# Mutations in a minibinder against a Pseudomonadota JAB domain-containing protein

The starting design is a 73-residue minibinder whose second and third helices lie against a mostly helical patch of a JAB domain-containing protein from Pseudomonadota.

Target: MNIIFRSPGELIASMRRDLSRPHAFAAERVGFITVRATAANDTLMLLAQDYHGVADDDYVPDRSVGAMIGQEALRKALEIALLNNVGVFHVHMHEFPGRLWFSRIDLHEQLRFVPDFFKVRRKMPHGALVLSPRAAAGRVWLSPERAERIAEFNIVGKRLHVFHSAEDGSVDFYG

Starting design: SDLAEDLEELKKIILKKLDKHESKGDDSDTKREIIILQVIIAILVKLKRNDDNGKDFDNKEIIEQIKEILEDF

The predicted pose of the binder on its target:
């Protein structure tokens, strides 16, 4: 299956601005981006809708891993999924150049939170993104047991920016 | 109204399930179910507030989704 994530450029830029803010209380900032999905033939198009940054008070200090969110942040994201009939993607950002992919800790955390989103909206895809200053990588669950790589990103603004990201962390730009 | 009856019925179901889960203890599955029940309560409160304010919007899909979630508990 070919999986494409499409977003307005302003939305991605706003995500990067929020995720880049100071965070003395956590190793990194996180947020959630909502999507709707449409499928045709062997292509699944993920259409970014809204970004919801995690409030400073919703971080759990010292849960043994980086930017752990508390139950309040999780409840708010679940409420958004149920009320708006959307898929939900956890988002964080790597600020360094180099490979862009999920760490083992990132992959483990996805297994912990994704099932909850399927309990409230089982027909929507849910997942995670990791951003860099110029690119992104992502995983999408089509069911609680089936995860796939987001192969292509379409960022729509004054120009259409298209890039592909791979599990080895490489990113290929078109145009 | 039909919405008010649905909300009251769902509230009773949810409170009963919360009581049952609290007696089971604190394992990870029980904690996850409590979170989802709390999400449903928050949504029902919002739907009730909108109805009390005379706002007319289609809650049917959300109510049906909530009923499906509760059937899995």
């Amino acid at each position: 299956m070919n999986i494409i994530f499409r977003s307005p450029g302003e939305l991605i830029a706003s995500m990067r601005r929020d995720l880049s803010r100071p965070h003395a209380f956590a190793a990194e900032r996180v947020g959630f981006i909502t999507v709707r999905a449409t499928a045709a033939n062997d292509t699944l198009m993920l259409l970014a809708q809204d970004y919801h940054g995690v409030a400073d008070d919703d971080y759990v200090p010292d849960r043994s891993v980086g930017a752990m969110i508390g139950q309040e942040a999780l409840r708010k994201a679940l409420e958004i999924a149920l009320l708006n009939n959307v898929g939900v993607f956890h988002v964080h950002m790597h600020e360094f150049p180099g490979r862009l992919w999920f760490s083992r800790i990132d992959l483990h955390e996805q297994l912990r939170f994704v099932p909850d989103f399927f309990k409230v909206r089982r027909k929507m895809p849910h997942g995670a993104l990791v951003l860099s200053p110029r690119a992104a990588a992502g995983r999408v669950w089509l069911s609680p047991e089936r995860a796939e790589r987001i192969a292509e990103f379409n960022i729509v603004g004054k120009r259409l920016h298209v890039f592909h990201s791979a599990e080895d962390g490489s990113v290929d730009f078109y145009g | 109204s039909d919405l008010a009856e649905d909300l009251e019925e769902l509230k009773k179901i949810i409170l009963k399930k919360l009581d049952k889960h609290e007696s089971k203890g604190d394992d990870s599955d029980t904690k996850r179910e409590i979170i989802i029940l709390q999400v449903i309560i928050a949504i029902l409160v919002k739907l009730k507030r909108n109805d009390d304010n005379g706002k007319d919007f289609d809650n049917k899909e959300i109510i049906e989704q909530i009923k499906e979630i509760l059937e899995d508990f």

Binder Ile35, Ile36, Val39, Ile43 and Ile69 cover a surface that includes target Leu78, Leu82, Leu83 and Val120. Around them, binder Arg32, Lys46, Glu61 and Glu68 form salt bridges with target Asp116, Glu79, Arg121 and Arg122, respectively.

All structures and effects on binding described here are computed rather than measured. Each variant is made from, and compared with, the best design so far, called the template. Mutations are always in the binder.

## 1. Glu68→Arg

Glu68, on helix 3, forms a salt bridge with target Arg122. Reversing its charge leaves computed binding about the same, and the starting design remains the template. The new arginine hydrogen-bonds to the backbone of target Lys119 and rests against Arg122, which may offset the lost bridge and the nearby like charge.

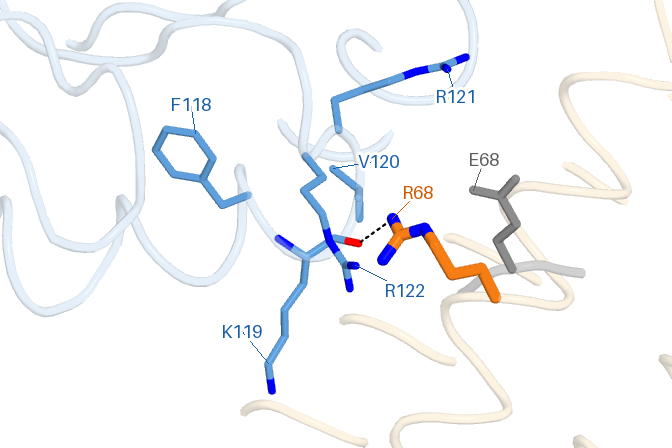
Glu68→Arg near target Lys119 and Arg122, with the old side chain gray, the new one orange and target residues blue. Each close-up shows one of several predicted models, with close polar atoms joined by dashes; the text follows the consensus of the predictions, so the two can differ.

## 2. Ile35→Pro/Gln65→Trp/Ile66→Trp

Ile35 lies against target Gln71 and Arg75. Gln65 contacts target Leu82 and Arg121 and hydrogen-bonds to the Val120 backbone, while Ile66 grazes Leu82. Computed binding falls sharply, and the variant is dropped. It cannot be placed reliably on the target. Proline may disrupt helix 2, and the tryptophans may crowd helix 3.

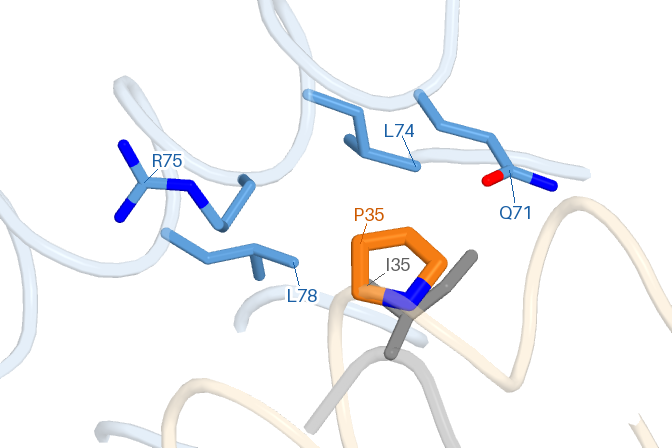
Ile35→Pro beside target Gln71, Leu74, Arg75 and Leu78.

## 3. Ile35→Asn

This mutation puts a small polar side chain where isoleucine meets target Gln71 and Arg75. Computed binding hardly moves, so the template stays. Asn35 hydrogen-bonds to Arg75, suggesting that a polar contact can replace hydrophobic packing beside these polar residues.

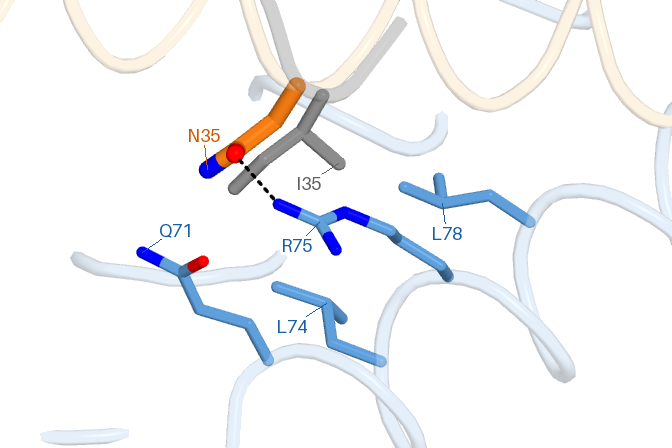
Ile35→Asn beside target Gln71 and Arg75.

## 4. Ile43→Val

Ile43, on helix 2, sits against target Glu79, Leu82 and Leu83. With valine, computed binding goes up, and this variant becomes the template. Val43 keeps the same partners, while binder Phe57 and Ile62 now reach target Leu83 and binder Ile66 settles against Leu82. Removing a methylene group probably lets the surrounding binder surface approach these leucines more closely.

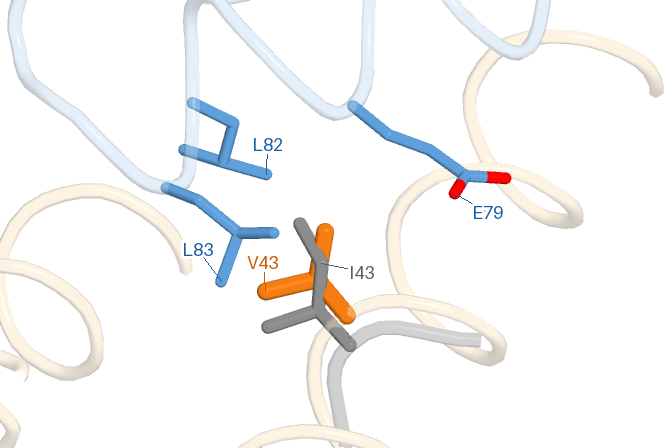
Ile43→Val facing target Glu79, Leu82 and Leu83.

## 5. Lys46→Arg

Lys46 pairs with target Glu79 in a salt bridge. The change has no appreciable effect on computed binding and is not kept. Arg46 lies against target Leu83 without forming the bridge, and binder Gln38 loses its hydrogen bond to target Arg75. Packing by the longer side chain may compensate.

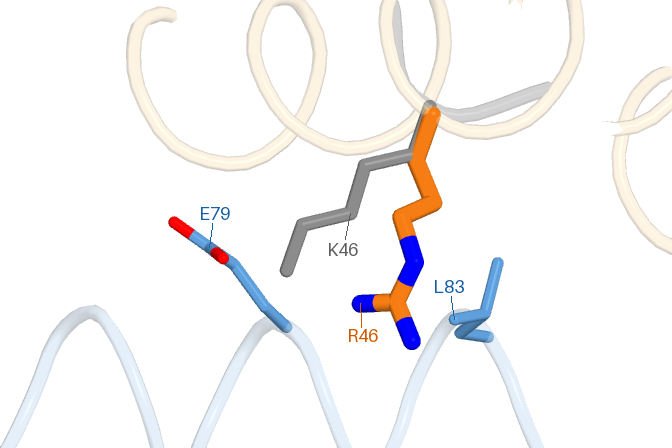
Lys46→Arg near target Glu79 and Leu83.

## 6. Arg32→Tyr/Phe57→Leu/Ile69→Met

Arg32 forms a salt bridge with target Asp116, Phe57 reaches from a loop to Leu83, and Ile69 covers Leu82 and Val120. Computed binding goes down, leaving the template in place. Met69 keeps its partners, but Tyr32 only brushes the target and Leu57 makes no lasting contact. Binder Ile36 also loses target Val120, and Gln38 its bond to Arg75. These losses may add up, though no single mutation can be blamed.

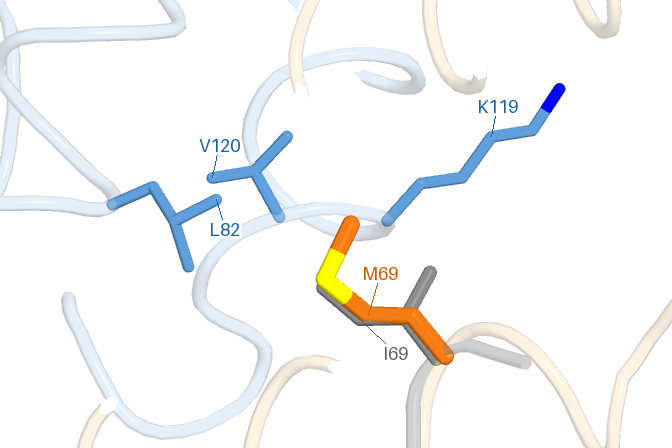
Ile69→Met near target Leu82, Lys119 and Val120.

## 7. Glu33→Asp/Glu61→Gln/Ile69→Val

Glu33 has no persistent partner, Glu61 bridges to target Arg121, and Ile69 contacts Leu82 and Val120. Together the mutations lower computed binding and are discarded. Asp33 gains a salt bridge with target Lys119, but the uncharged Gln61 lets go of Arg121, and the shorter Val69 trades Leu82 for Lys119. The new bridge apparently does not make up for what is lost.

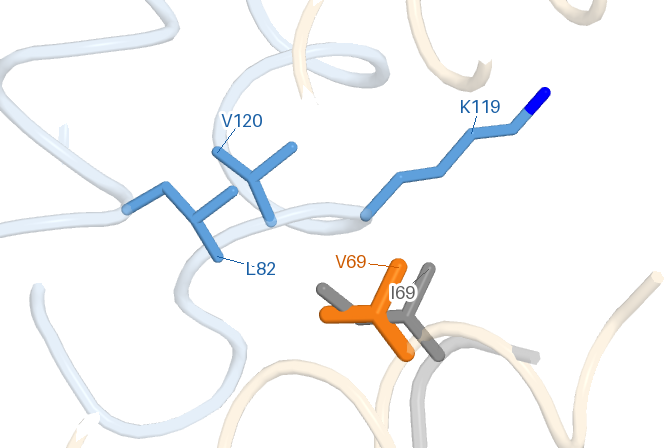
Ile69→Val near target Leu82, Lys119 and Val120.

## 8. Ile36→Pro/Phe57→Glu/Glu61→Asp

In the template, Ile36 rests on target Lys119 and Val120, Phe57 touches Leu83, and Glu61 pairs with Arg121. A large drop in computed binding rules this variant out. Asp61 preserves the salt bridge, but Pro36 retains only Lys119, Glu57 leaves Leu83, and binder Gln65 loses its bond to the target Val120 backbone. Lost hydrophobic contact and a helix strained by proline are plausible causes.

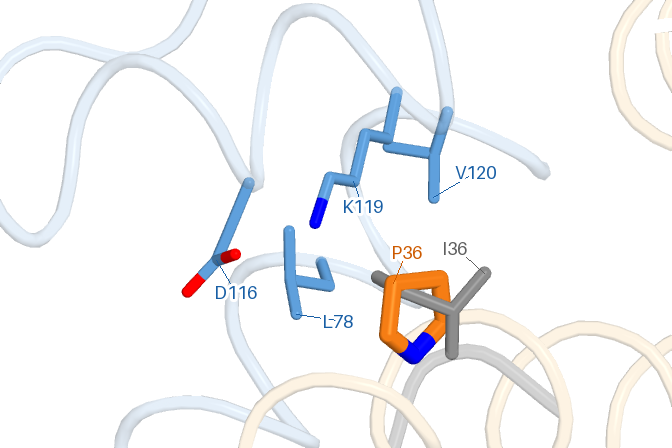
Ile36→Pro facing target Leu78, Lys119 and Val120.

## 9. Ile36→Tyr/Ile62→Phe/Glu68→Phe

Aromatic rings replace Ile36, which contacts target Lys119 and Val120; Ile62, which contacts Leu83; and Glu68, which pairs with Arg122. Computed binding goes down steeply, and the template is retained. Tyr36 reaches target Leu78 and hydrogen-bonds to Asp116 but leaves Val120, while Phe62 shifts to Leu82 and Phe68 leans on Arg122. Binder Phe57, Glu61 and Gln65 lose target Leu83, Arg121 and Leu82, respectively, suggesting that the rings displace their neighbors.

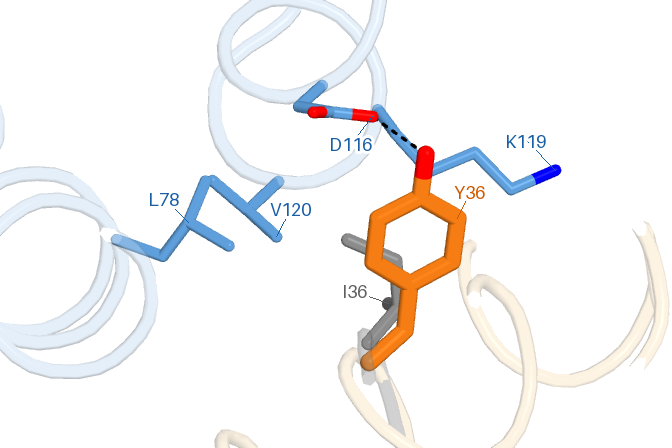
Ile36→Tyr among target Leu78, Asp116, Lys119 and Val120.

## 10. Gln38→Glu/Ile40→Ser/Ile62→Val

Gln38 hydrogen-bonds to target Arg75, Ile40 skims Leu82, and Ile62 lies against Leu83. Computed binding goes up, and all three mutations join Val43 in the new template. Glu38 forms a salt bridge with target Arg75, which binder Ile35 now also contacts. Ser40 and Val62 touch the target only lightly. The charge pair is an attractive explanation, but its effect is not separated from that of the smaller side chains.

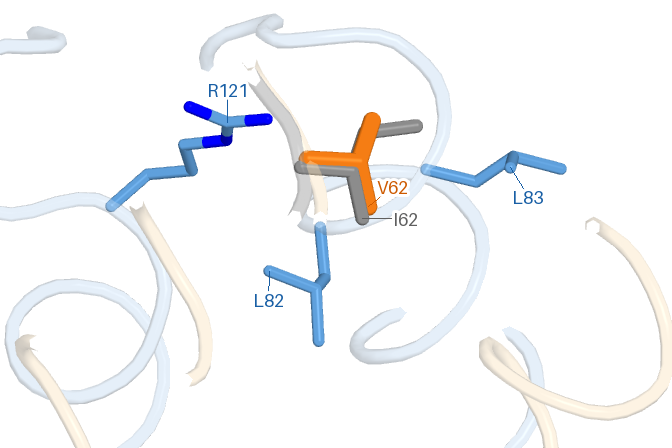
Ile62→Val near target Leu82, Leu83 and Arg121.

## 11. Ile36→Lys/Val43→Ile/Lys46→Leu

Ile36 covers target Lys119 and Val120, Val43 meets Glu79, Leu82 and Leu83, and Lys46 bridges to Glu79 while touching Leu83. This combination sends computed binding far down and is set aside. No dependable binding arrangement emerges. Lys36 could be repelled by target Lys119, Leu46 cannot form a salt bridge, and Ile43 reverses an earlier gain, so all three may contribute.

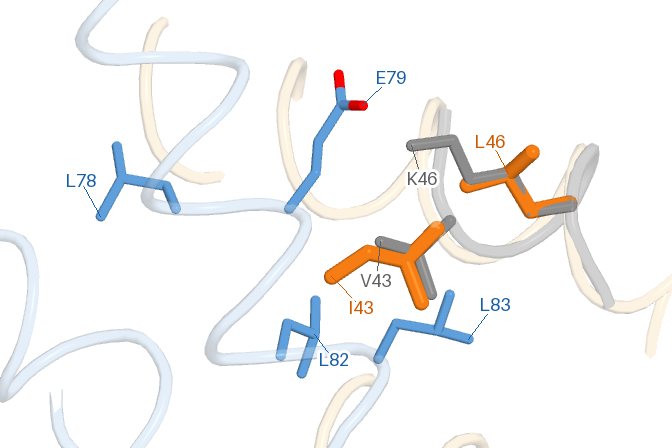
Lys46→Leu and Val43→Ile laid onto the template's pose, near target Glu79, Leu82 and Leu83.

## 12. Val39→Tyr/Ser40→Trp/Gln65→Asp

Val39 nestles among target Arg75, Leu78 and Glu79, and Ser40 grazes Leu82. Gln65 contacts target Leu82, Arg121 and the Val120 backbone. Computed binding is much lower, so the template stands. The variant's position on the target is uncertain. Adjacent large rings may not fit at the center of the interface, and aspartate may be too short to replace glutamine.

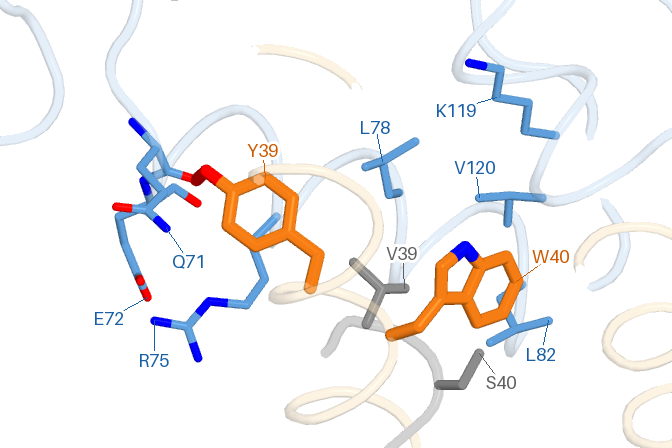
Val39→Tyr and Ser40→Trp near target Arg75, Leu78 and Leu82.

## 13. Asp26→Lys/Arg32→Asn/Gln65→Arg

Asp26 sits in a loop without a regular target partner, Arg32 pairs with target Asp116, and Gln65 contacts Leu82, Val120 and Arg121. Computed binding holds steady, and the mutations are not adopted. Lys26 stays unengaged, and Asn32 makes only glancing contact. Arg65 keeps glutamine's partners and adds a hydrogen bond to the target Lys119 backbone, perhaps balancing its proximity to the positive Arg121 and Arg122.

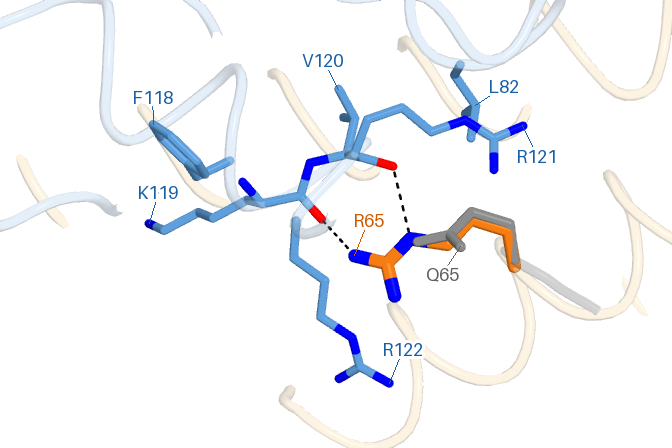
Gln65→Arg near target Leu82, Lys119, Val120, Arg121 and Arg122.

## 14. Val43→Ala

This mutation further shortens the side chain facing target Glu79, Leu82 and Leu83. Computed binding goes down, and valine is retained. Ala43 still touches both leucines but no longer reaches Glu79. With isoleucine also less favorable, the site appears to suit an intermediate size that fills the space without holding the partners apart.

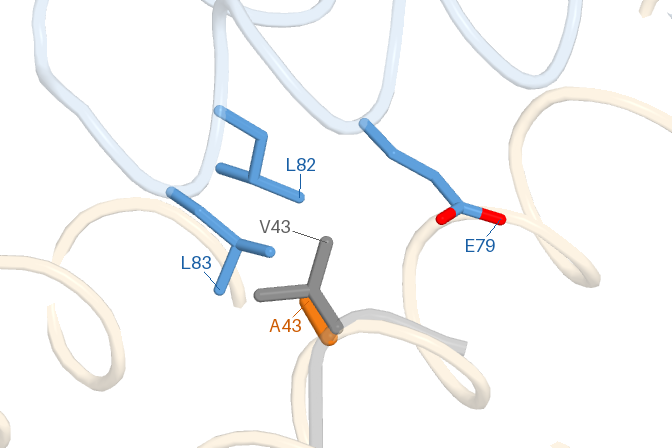
Val43→Ala facing target Glu79, Leu82 and Leu83.

## 15. Arg32→Ser

Serine replaces the arginine that bridges to target Asp116. Computed binding is essentially unchanged, as is the template. Ser32 hydrogen-bonds to target Asp116 and Lys119. Together with the asparagine-containing variant, this suggests that the salt bridge here is dispensable.

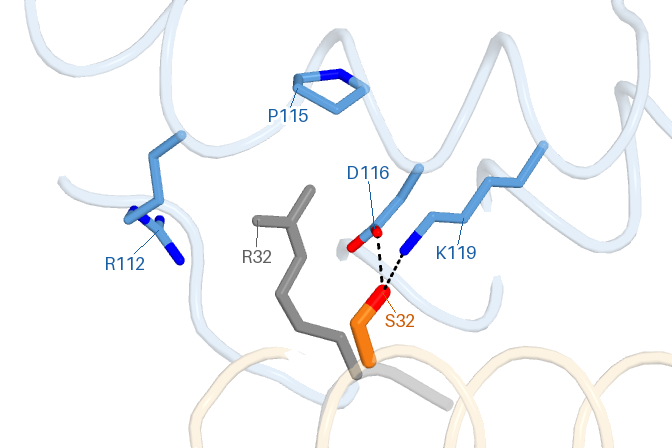
Arg32→Ser near target Asp116 and Lys119.

## 16. Arg32→Tyr/Glu61→Tyr/Ile69→Met

Arg32 and Glu61 form salt bridges with target Asp116 and Arg121, and Ile69 covers Leu82 and Val120. The result is a large fall in computed binding, and nothing is carried forward. Tyr32 lies against target Leu74 and Asp116, Tyr61 touches Asn85 and hydrogen-bonds to Arg121, and Met69 moves from Leu82 toward Lys119. Binder Gln65 loses both Leu82 and the Val120 backbone, so poorer seating of helix 3 may outweigh the new contacts.

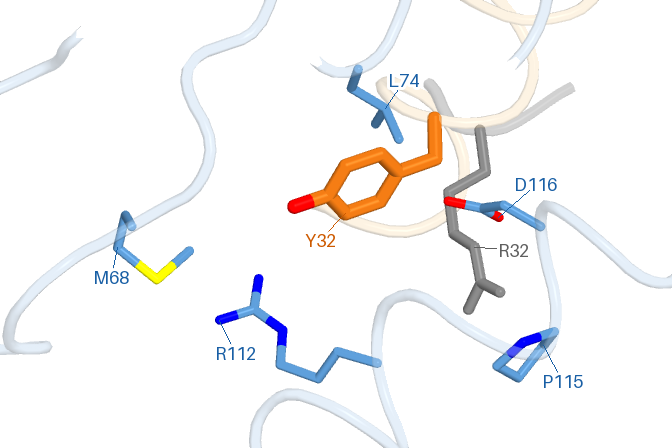
Arg32→Tyr near target Leu74, Arg112 and Asp116.

## 17. Glu38→Lys/Glu61→Thr/Ile69→Val

Glu38 and Glu61 pair with target Arg75 and Arg121, while Ile69 spans Leu82 and Val120. Computed binding declines, and the template is kept. Neither Lys38 nor Thr61 holds a target contact, and Val69 reaches only Val120. Removing the acids opposite these arginines is a likely cost, although the shorter side chain at 69 may share the blame.

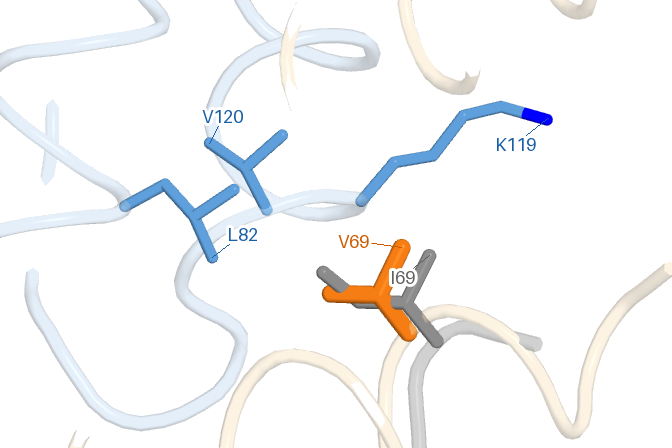
Ile69→Val beside target Leu82 and Val120.

## 18. Ile69→Met

Here the isoleucine against target Leu82 and Val120 is changed alone. Computed binding stays about level, and Ile69 remains. Met69 keeps Val120 and exchanges Leu82 for Lys119. This tolerance suggests that the declines in variants 6 and 16 owe more to the accompanying mutations, and that losing Leu82 from this position need not be costly.

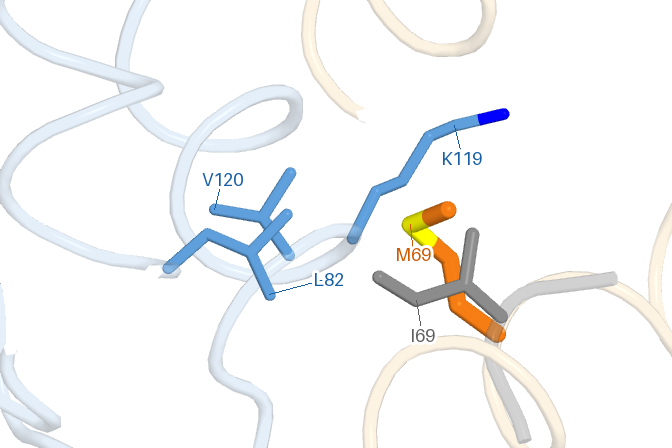
Ile69→Met near target Leu82, Lys119 and Val120.

## The best design and what the target favors

The best design is variant 10, carrying Gln38→Glu/Ile40→Ser/Ile43→Val/Ile62→Val. Its computed binding is far above that of the starting design, and its interface is predicted with confidence.

Final design: SDLAEDLEELKKIILKKLDKHESKGDDSDTKREIIILEVSIAVLVKLKRNDDNGKDFDNKEVIEQIKEILEDF

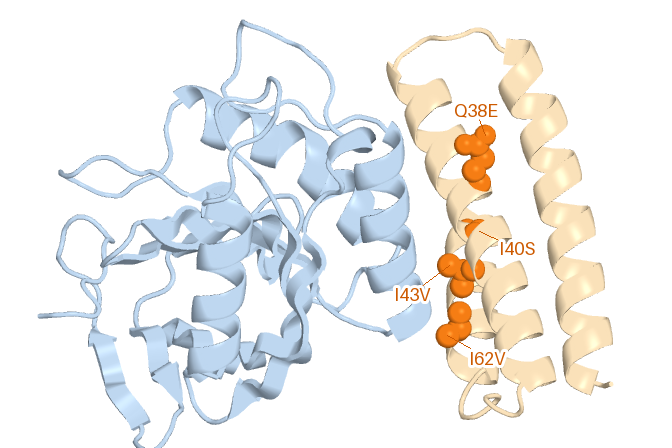
The final complex, with the target pale blue, the binder pale orange and side chains that differ from the start as orange spheres.

The predictions favor compact hydrophobic side chains over target Leu78, Leu82, Leu83 and Val120. Binder Ile36, Val39, Val43 and Ile69 carry this surface, supported by Leu47 and Ile66. The clearest preference is at 43, where valine outperforms both isoleucine and alanine; position 69 also accepts methionine.

Around this center, the favored design places Glu38, Glu61 and Asp72 opposite target Arg75, Arg121 and Arg122, and Lys46 opposite Glu79. Position 65 appears to suit a long polar side chain, glutamine or arginine, that reaches the Val120 backbone. Other positions are more forgiving, with serine tolerated at 32, asparagine at 35, and arginine at 46 or 68.

The predictions argue against proline in helix 2, added aromatic bulk at the interface, and replacing Ile36 or Glu61. Each of these changes appears only alongside other mutations, however, so its individual cost remains uncertain.